# Designing a minibinder against an Lrp/AsnC family transcriptional regulator

The target is an Lrp/AsnC family transcriptional regulator, or possibly one domain of it.

Target sequence: MARAYVRVCIDPGFEKKIKEDLTQMAEVISAELTAGEQDMIVIVEGESYEKILDFVIKKIRKKAGVKITWTNFVVEMEE

Starting binder sequence: DNDNGGPITVEDVVIEVDDKGEPDISRMGFVAATRAQALDVFKQILRLVIKNGYKLEVKVNSSRMLEILKAEAEKAGVDVPVEMLQ

Computed backbone of the complex, before any changes:
Amino acid sequence: MARAYVRVCIDPGFEKKIKEDLTQMAEVISAELTAGEQDMIVIVEGESYEKILDFVIKKIRKKAGVKITWTNFVVEMEE
Amino acid sequence: DNDNGGPITVEDVVIEVDDKGEPDISRMGFVAATRAQALDVFKQILRLVIKNGYKLEVKVNSSRMLEILKAEAEKAGVDVPVEMLQ
């Protein structure tokens, strides 16, 4: 399983609906609004980085009210 | 290692043109401990880019990684601008 942290920039007034929609999706571990600008931090899991990015683009970025996404993949450090 | 002996940072921008009338921007990035790890993640990004016809631009903080990623994009037949991070 791969994991990513996604920062989501949201148009004013869409925050509650986007949070509700995202938290119902199996790929979404959590979706929390952050203070200040209208940003949300979304934690996503998937089979691969490719599938996570596909999910983010098609299911998050393209939602009404989403302006921009920034995806940071969790990459494990070698021991 | 990056050019300063630290971890490798890769940042990119995926630009799509869609029904919103604006370039559709989804950015991603990661930090990797090794060049092999960075290349593996990049290959996965490339597969998605090719499959969907997305545009991809990449910035890295390692001149050797820049060469490796450029070569990988060329091998895949994809025009990917790869630049050094500021």

All structures are computed, and each outcome reflects a prediction model's assessment of the interface rather than a measurement.

## Step 1: D24N, I25M, V41E and L48Y

With D24N, I25M, V41E and L48Y, the binder ranks far worse than the starting design, which remains the incumbent. Originally, binder Asp24 forms a salt bridge with target Arg61, which also hydrogen-bonds to the backbone of binder Ile25. In the binder's first helix, Val41 rests against target Tyr49 and Phe73, and Leu48 against target Glu50, Leu53 and Asp54. The variant cannot be placed reliably. Losing the charge pair, putting an acid against aromatic rings or crowding position 48 could each contribute.

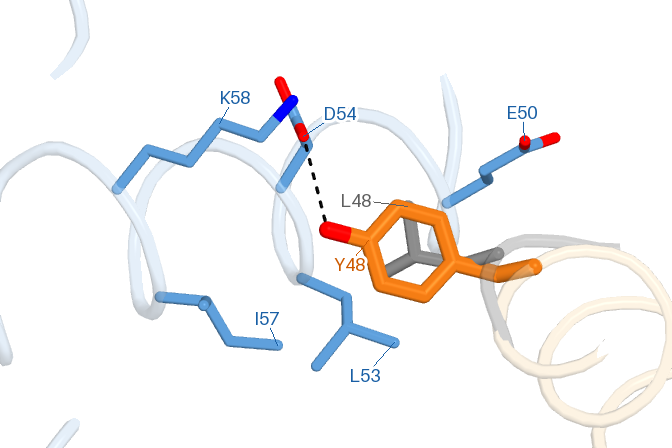
The L48Y swap beside target Glu50, Leu53, Asp54, Ile57 and Lys58, with the old side chain in gray, the new one in orange and target residues in blue. Here and below, any dashes link polar atoms that lie close in one sampled model; the text follows the consensus of the predictions, so the two can differ.

## Step 2: K20D, F30E, A33E and L48A

The combination K20D, F30E, A33E and L48A is predicted to bind worse and is dropped. Binder Phe30, on the second strand, lies against target Phe73 and Val75, whereas glutamate there meets target Met77. Binder position 33 loses its own contact with that methionine, Ala48 only grazes target Glu50 and Leu53, and loop position 20 makes no lasting contact either way. The binder shifts, pairing its first strand with target Thr71 and releasing target Arg61, plausibly because two hydrophobic anchors are gone.

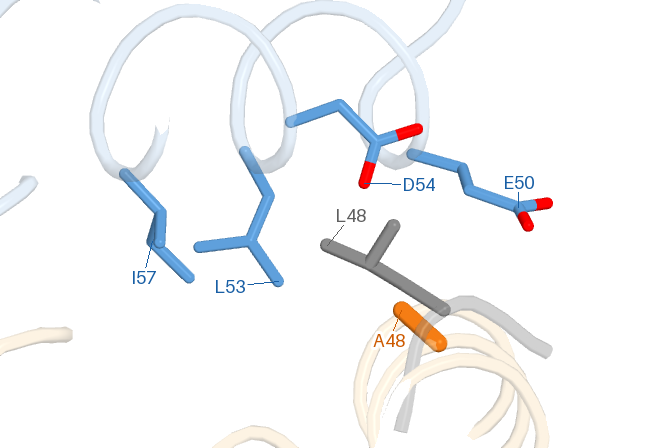
The L48A swap with target Glu50, Leu53, Asp54 and Ile57.

## Step 3: L48K

On its own, L48K is predicted to be severely damaging. Leucine covers target Leu53 between the acids Glu50 and Asp54, while the lysine variant has no dependable binding mode. A positive charge might seem suited to these acidic neighbors, but the result suggests that the site depends more on nonpolar packing.

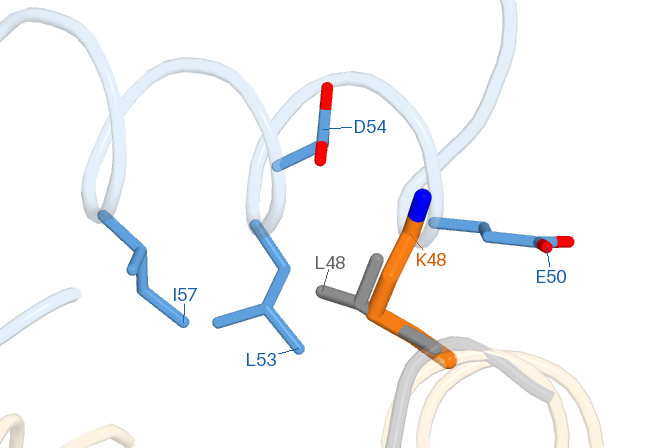
The L48K swap near target Glu50, Leu53, Asp54 and Ile57.

## Step 4: S26N, R27H, F30A and A33I

Together, S26N, R27H, F30A and A33I score far below the incumbent. Before the swaps, binder Ser26 hydrogen-bonds to target Thr69, and Arg27 pairs its backbone with target Thr69 and Thr71 while leaning on Trp70. Binder Phe30 covers target Phe73 and Val75, and Ala33 touches target Met77. The variant's placement is uncertain, so the loss cannot be traced to one swap, although removing the phenyl ring is a reasonable suspect.

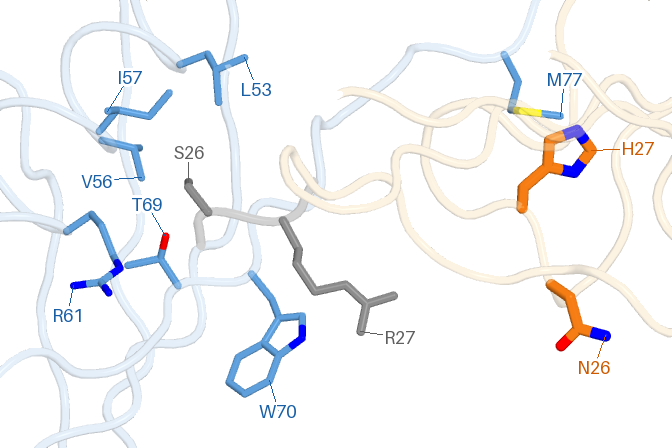
R27H and S26N laid onto the earlier design's pose, with target Leu53, Val56, Ile57, Arg61, Thr69, Trp70 and Met77.

## Step 5: R27A and Q44N

The pair R27A and Q44N gives a far poorer predicted binder, with no trustworthy arrangement on the target. Alanine can still make backbone hydrogen bonds, but it lacks the long side chain that binder Arg27 offers target Trp70. In the binder's helix, Gln44 lies against target Tyr49 and Glu50 and hydrogen-bonds to their backbone. Asparagine, one carbon shorter, may not reach.

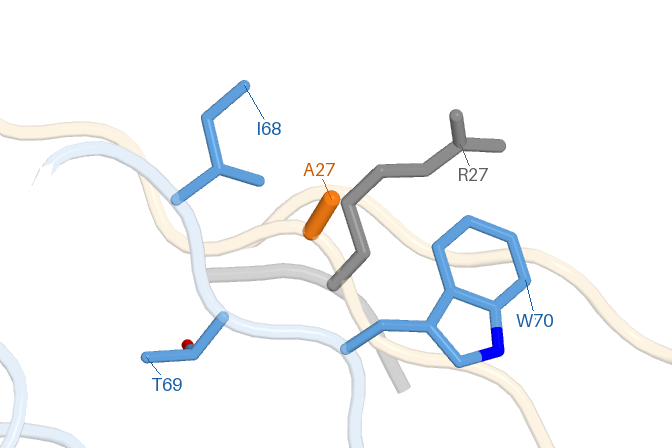
The R27A swap with target Ile68, Thr69 and Trp70.

## Step 6: E16N, R27H, A32L and V41I

The swaps E16N, R27H, A32L and V41I are predicted to be tolerated, ranking about level with the incumbent, which stays. Binder His27 touches and hydrogen-bonds to target Trp70 and retains backbone pairing with Thr71. Binder Leu32 reaches target Met77, where alanine only brushed Val75. Binder position 41 keeps its aromatic partners, and position 16 still has no stable contact.

Perhaps offsetting the gains, binder Gly29 loses its backbone bonds to target Thr71 and Phe73, and Ala33 loses target Met77. R27H alone now seems unlikely to explain step 4.

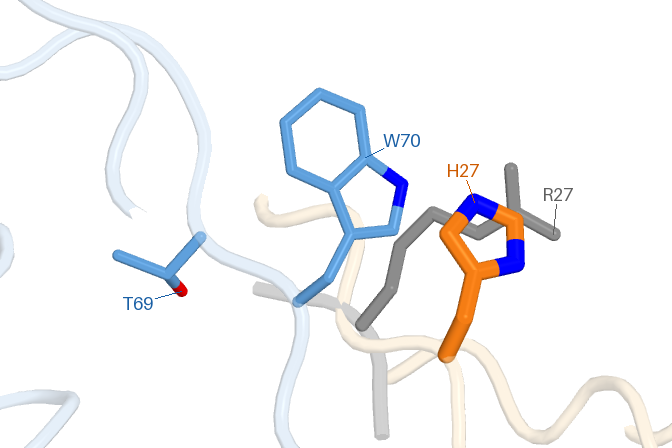
The R27H swap beside target Thr69 and Trp70.

## Step 7: D18E and Q44R

A design carrying D18E and Q44R ranks far worse, and its position on the target is unresolved. Binder Asp18, on the first strand, has no persistent target contact, so suspicion falls on Gln44. Arginine is longer and charged, and cannot accept hydrogen bonds from the target backbone as an amide can. Both replacements of Gln44 accompany large losses, though neither is tested alone.

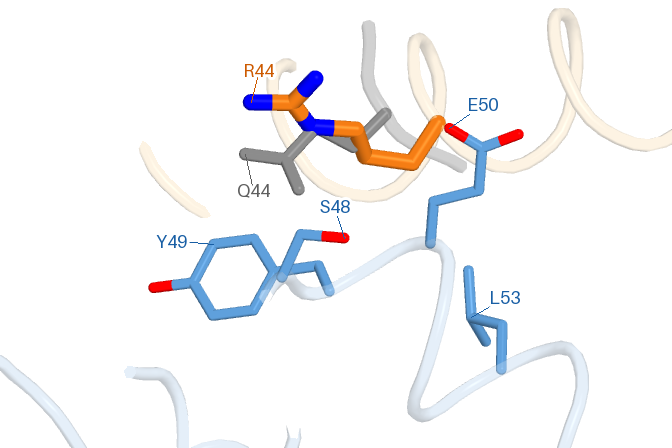
The Q44R swap with target Ser48, Tyr49, Glu50 and Leu53.

## Step 8: G29S and A33S

With G29S and A33S, the design is predicted to bind better and becomes the incumbent. Binder Ser29 preserves glycine's backbone pairing with target Thr71 and Phe73 and adds a hydrogen bond to target Asn72. In the following loop, where alanine touched target Met77, Ser33 bonds to the backbone of target Glu78. Binder Val14 also gains contact with target Ile57. Small hydroxyl groups appear to add polar contacts without disturbing the strand, but either swap could carry the gain.

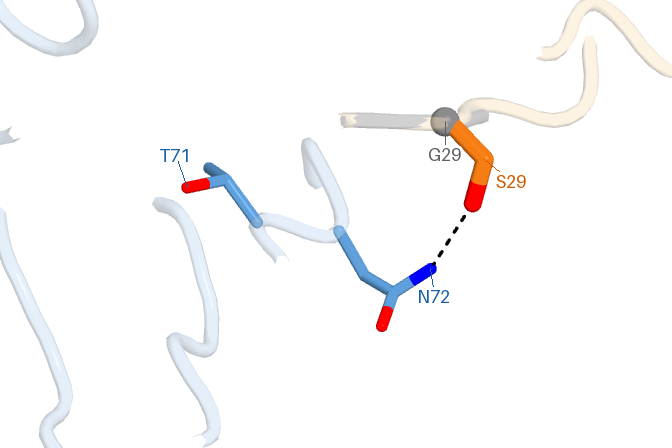
The G29S swap next to target Thr71 and Asn72.

## Step 9: S26L and S33R

Adding S26L and S33R is predicted to be strongly damaging. Binder Ser26 sits against target Ile57, and leucine extends this to Leu53 and Arg61. Binder Arg33 lies on target Met77 instead of bonding to Glu78. Meanwhile, binder Ser29 loses its backbone bond to target Phe73, Phe30 leaves target Val75, and Val14 leaves target Ile57. The larger side chains may win local contacts by prying the paired strands apart.

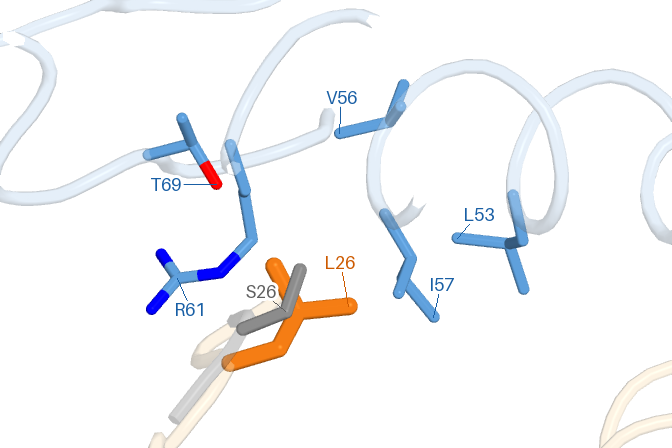
The S26L swap among target Leu53, Val56, Ile57, Arg61 and Thr69.

## Step 10: R27E and Y54R

The variant with R27E and Y54R scores far below the incumbent and yields no convincing complex. Glutamate is probably a poorer partner for the ring of target Trp70 than arginine or histidine. In a binder loop, Y54R replaces an aromatic contact on target Ile57 with a charged side chain. Either change could be responsible.

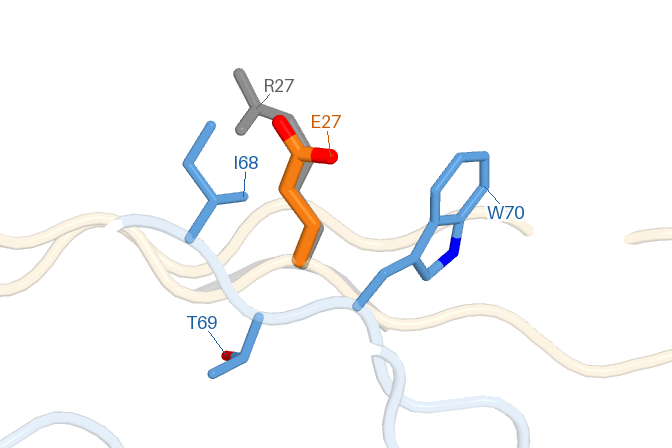
The R27E swap with target Ile68, Thr69 and Trp70.

## Step 11: D12A

The single swap D12A ranks better and is carried forward. Neither aspartate nor alanine at this position on the binder's first strand touches the target consistently, so the contacts do not explain the improvement.

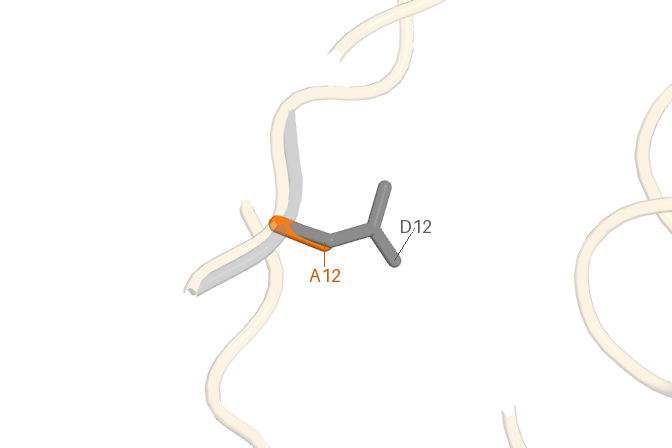
The D12A swap, with no target residue close enough to be drawn.

## Step 12: P7M, E11V, V41I and Y54W

As a group, P7M, E11V, V41I and Y54W are predicted to be advantageous, and all enter the incumbent. Binder Met7 settles against target Met77, which proline hardly reached, and Val11 gains a glancing contact with target Trp70. Binder Ile41 adds target Val75 to Tyr49 and Phe73, while Trp54 spans target Lys58 as well as Ile57.

Elsewhere, binder Ser29 gains a hydrogen bond to target Trp70 and Arg47 closes against target Glu50, although Ser33 loses packing with target Met77 and Glu78. Broader nonpolar coverage is a plausible cause of the gain.

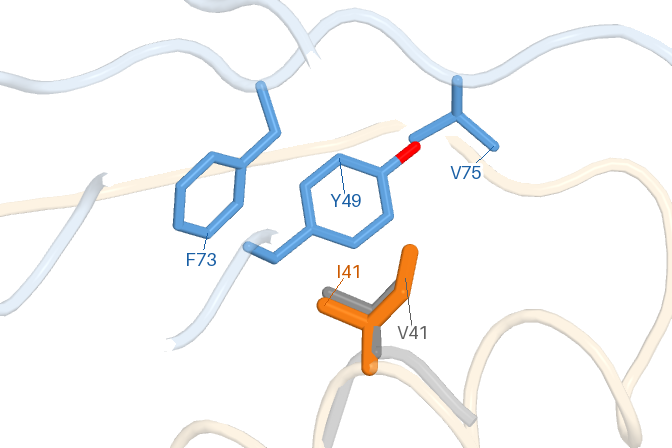
The V41I swap beside target Tyr49, Phe73 and Val75.

## Step 13: S26G

S26G alone produces a far poorer predicted binder. Binder Ser26 touches target Ile57 and hydrogen-bonds to Thr69, whereas glycine only skims target Arg61 and Thr69. The lost contacts, perhaps with added flexibility in the strand, probably account for the drop.

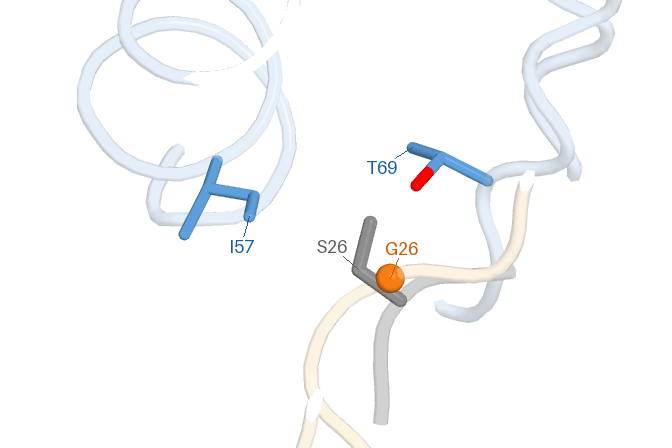
The S26G swap with target Ile57 and Thr69.

## Step 14: V11T, A32E, T34S and Q37N

The set V11T, A32E, T34S and Q37N ranks far worse. None of the new residues holds a target contact. Binder Val11, Ala32 and Thr34 had only marginal ones, with target Trp70, Val75 and Glu78 respectively. Helical Gln37, however, lay against target Val75 and Glu78 and bonded to the backbone of Glu76, making its shortening the likeliest, though unproven, cause. Binder Ser26, Met28 and Ser29 also lose interactions with target Thr69, Phe73 and Trp70, respectively.

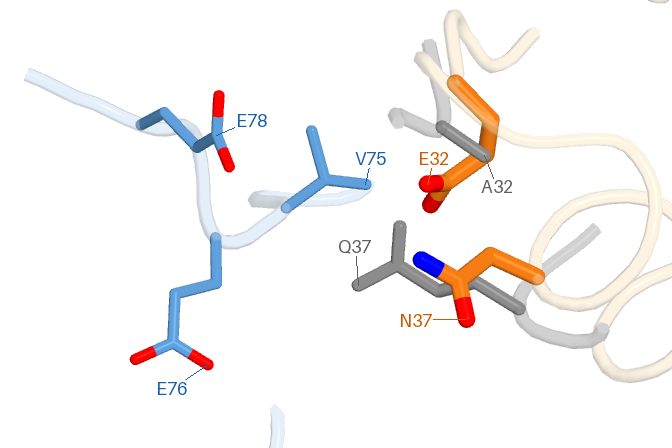
The Q37N and A32E swaps near target Val75, Glu76 and Glu78.

## Step 15: I41V

The reversion I41V scores about the same as the incumbent, which keeps isoleucine. Valine retains target Tyr49 but gives up Phe73 and Val75. Those contacts seem dispensable here, suggesting that the gain in step 12 owes more to the other swaps.

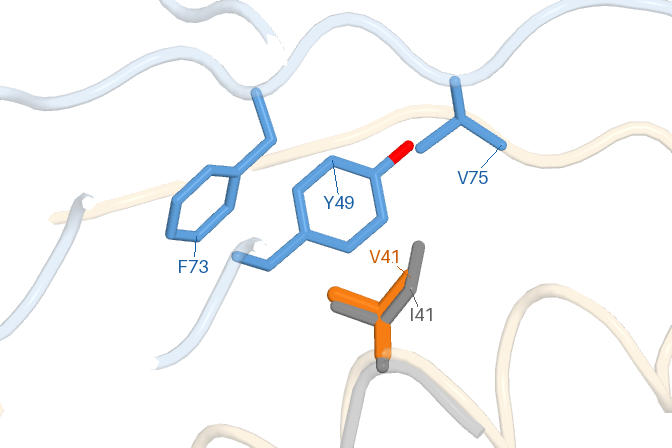
The I41V swap with target Tyr49, Phe73 and Val75.

## Step 16: R27K

R27K is predicted to be tolerated, with no clear change in rank, and arginine stays. Binder Lys27 maintains both the backbone pairing with target Thr69 and Thr71 and the contact with Trp70. Either long, positive side chain appears able to lie along the indole ring.

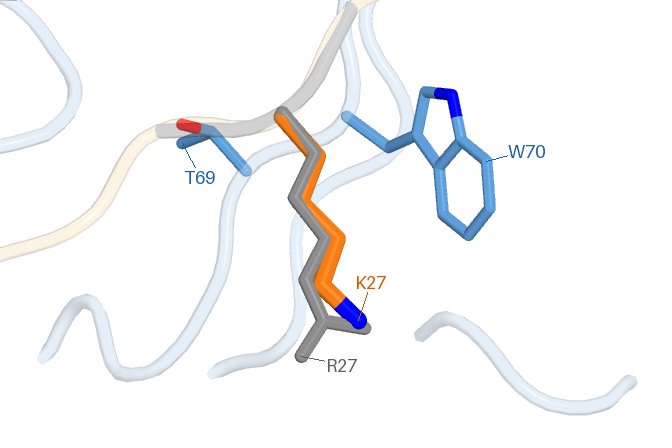
The R27K swap beside target Thr69 and Trp70.

## What the predictions favor

The best design is the incumbent from step 12, which carries P7M, E11V, D12A, G29S, A33S, V41I and Y54W. It ranks far better than the start, and its interface is predicted with confidence.

Final binder sequence: DNDNGGMITVVAVVIEVDDKGEPDISRMSFVASTRAQALDIFKQILRLVIKNGWKLEVKVNSSRMLEILKAEAEKAGVDVPVEMLQ

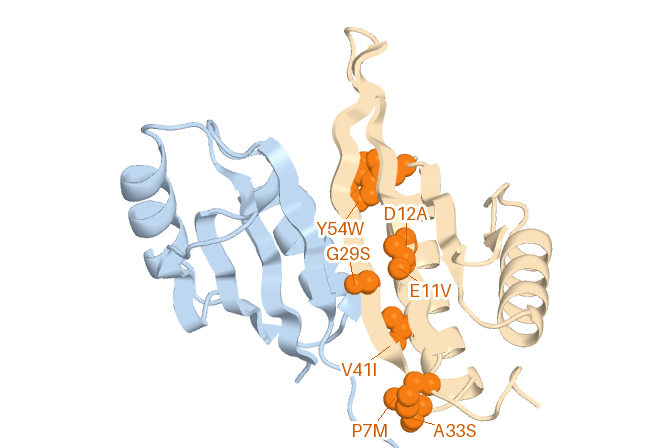
The final complex, with the target in pale blue, the binder in pale orange and side chains that differ from the start as orange spheres.

The predictions favor a binder strand paired with target Thr69, Thr71 and Phe73. Along it, serine suits binder positions 26 and 29, and arginine, lysine or apparently histidine at 27 suits target Trp70. Binder Met28 and Phe30 cover the nonpolar patch of target Leu53, Phe73 and Val75.

On the binder's helix, the models prefer leucine at 48, accept valine or isoleucine at 41, and appear to favor glutamines at 37 and 44 that reach the target backbone. At the binder's margins, Ala12 is preferred over aspartate, while Met7, Val11, Ser33 and Trp54, like Ser29, are supported only in combination.

The clearest things to avoid are lysine at binder position 48 and glycine at 26. Combined swaps also argue against bulk at 26, acids at 27 or 41, shorter amides at 37 or 44, and loss of the aromatic rings at 30 or 54.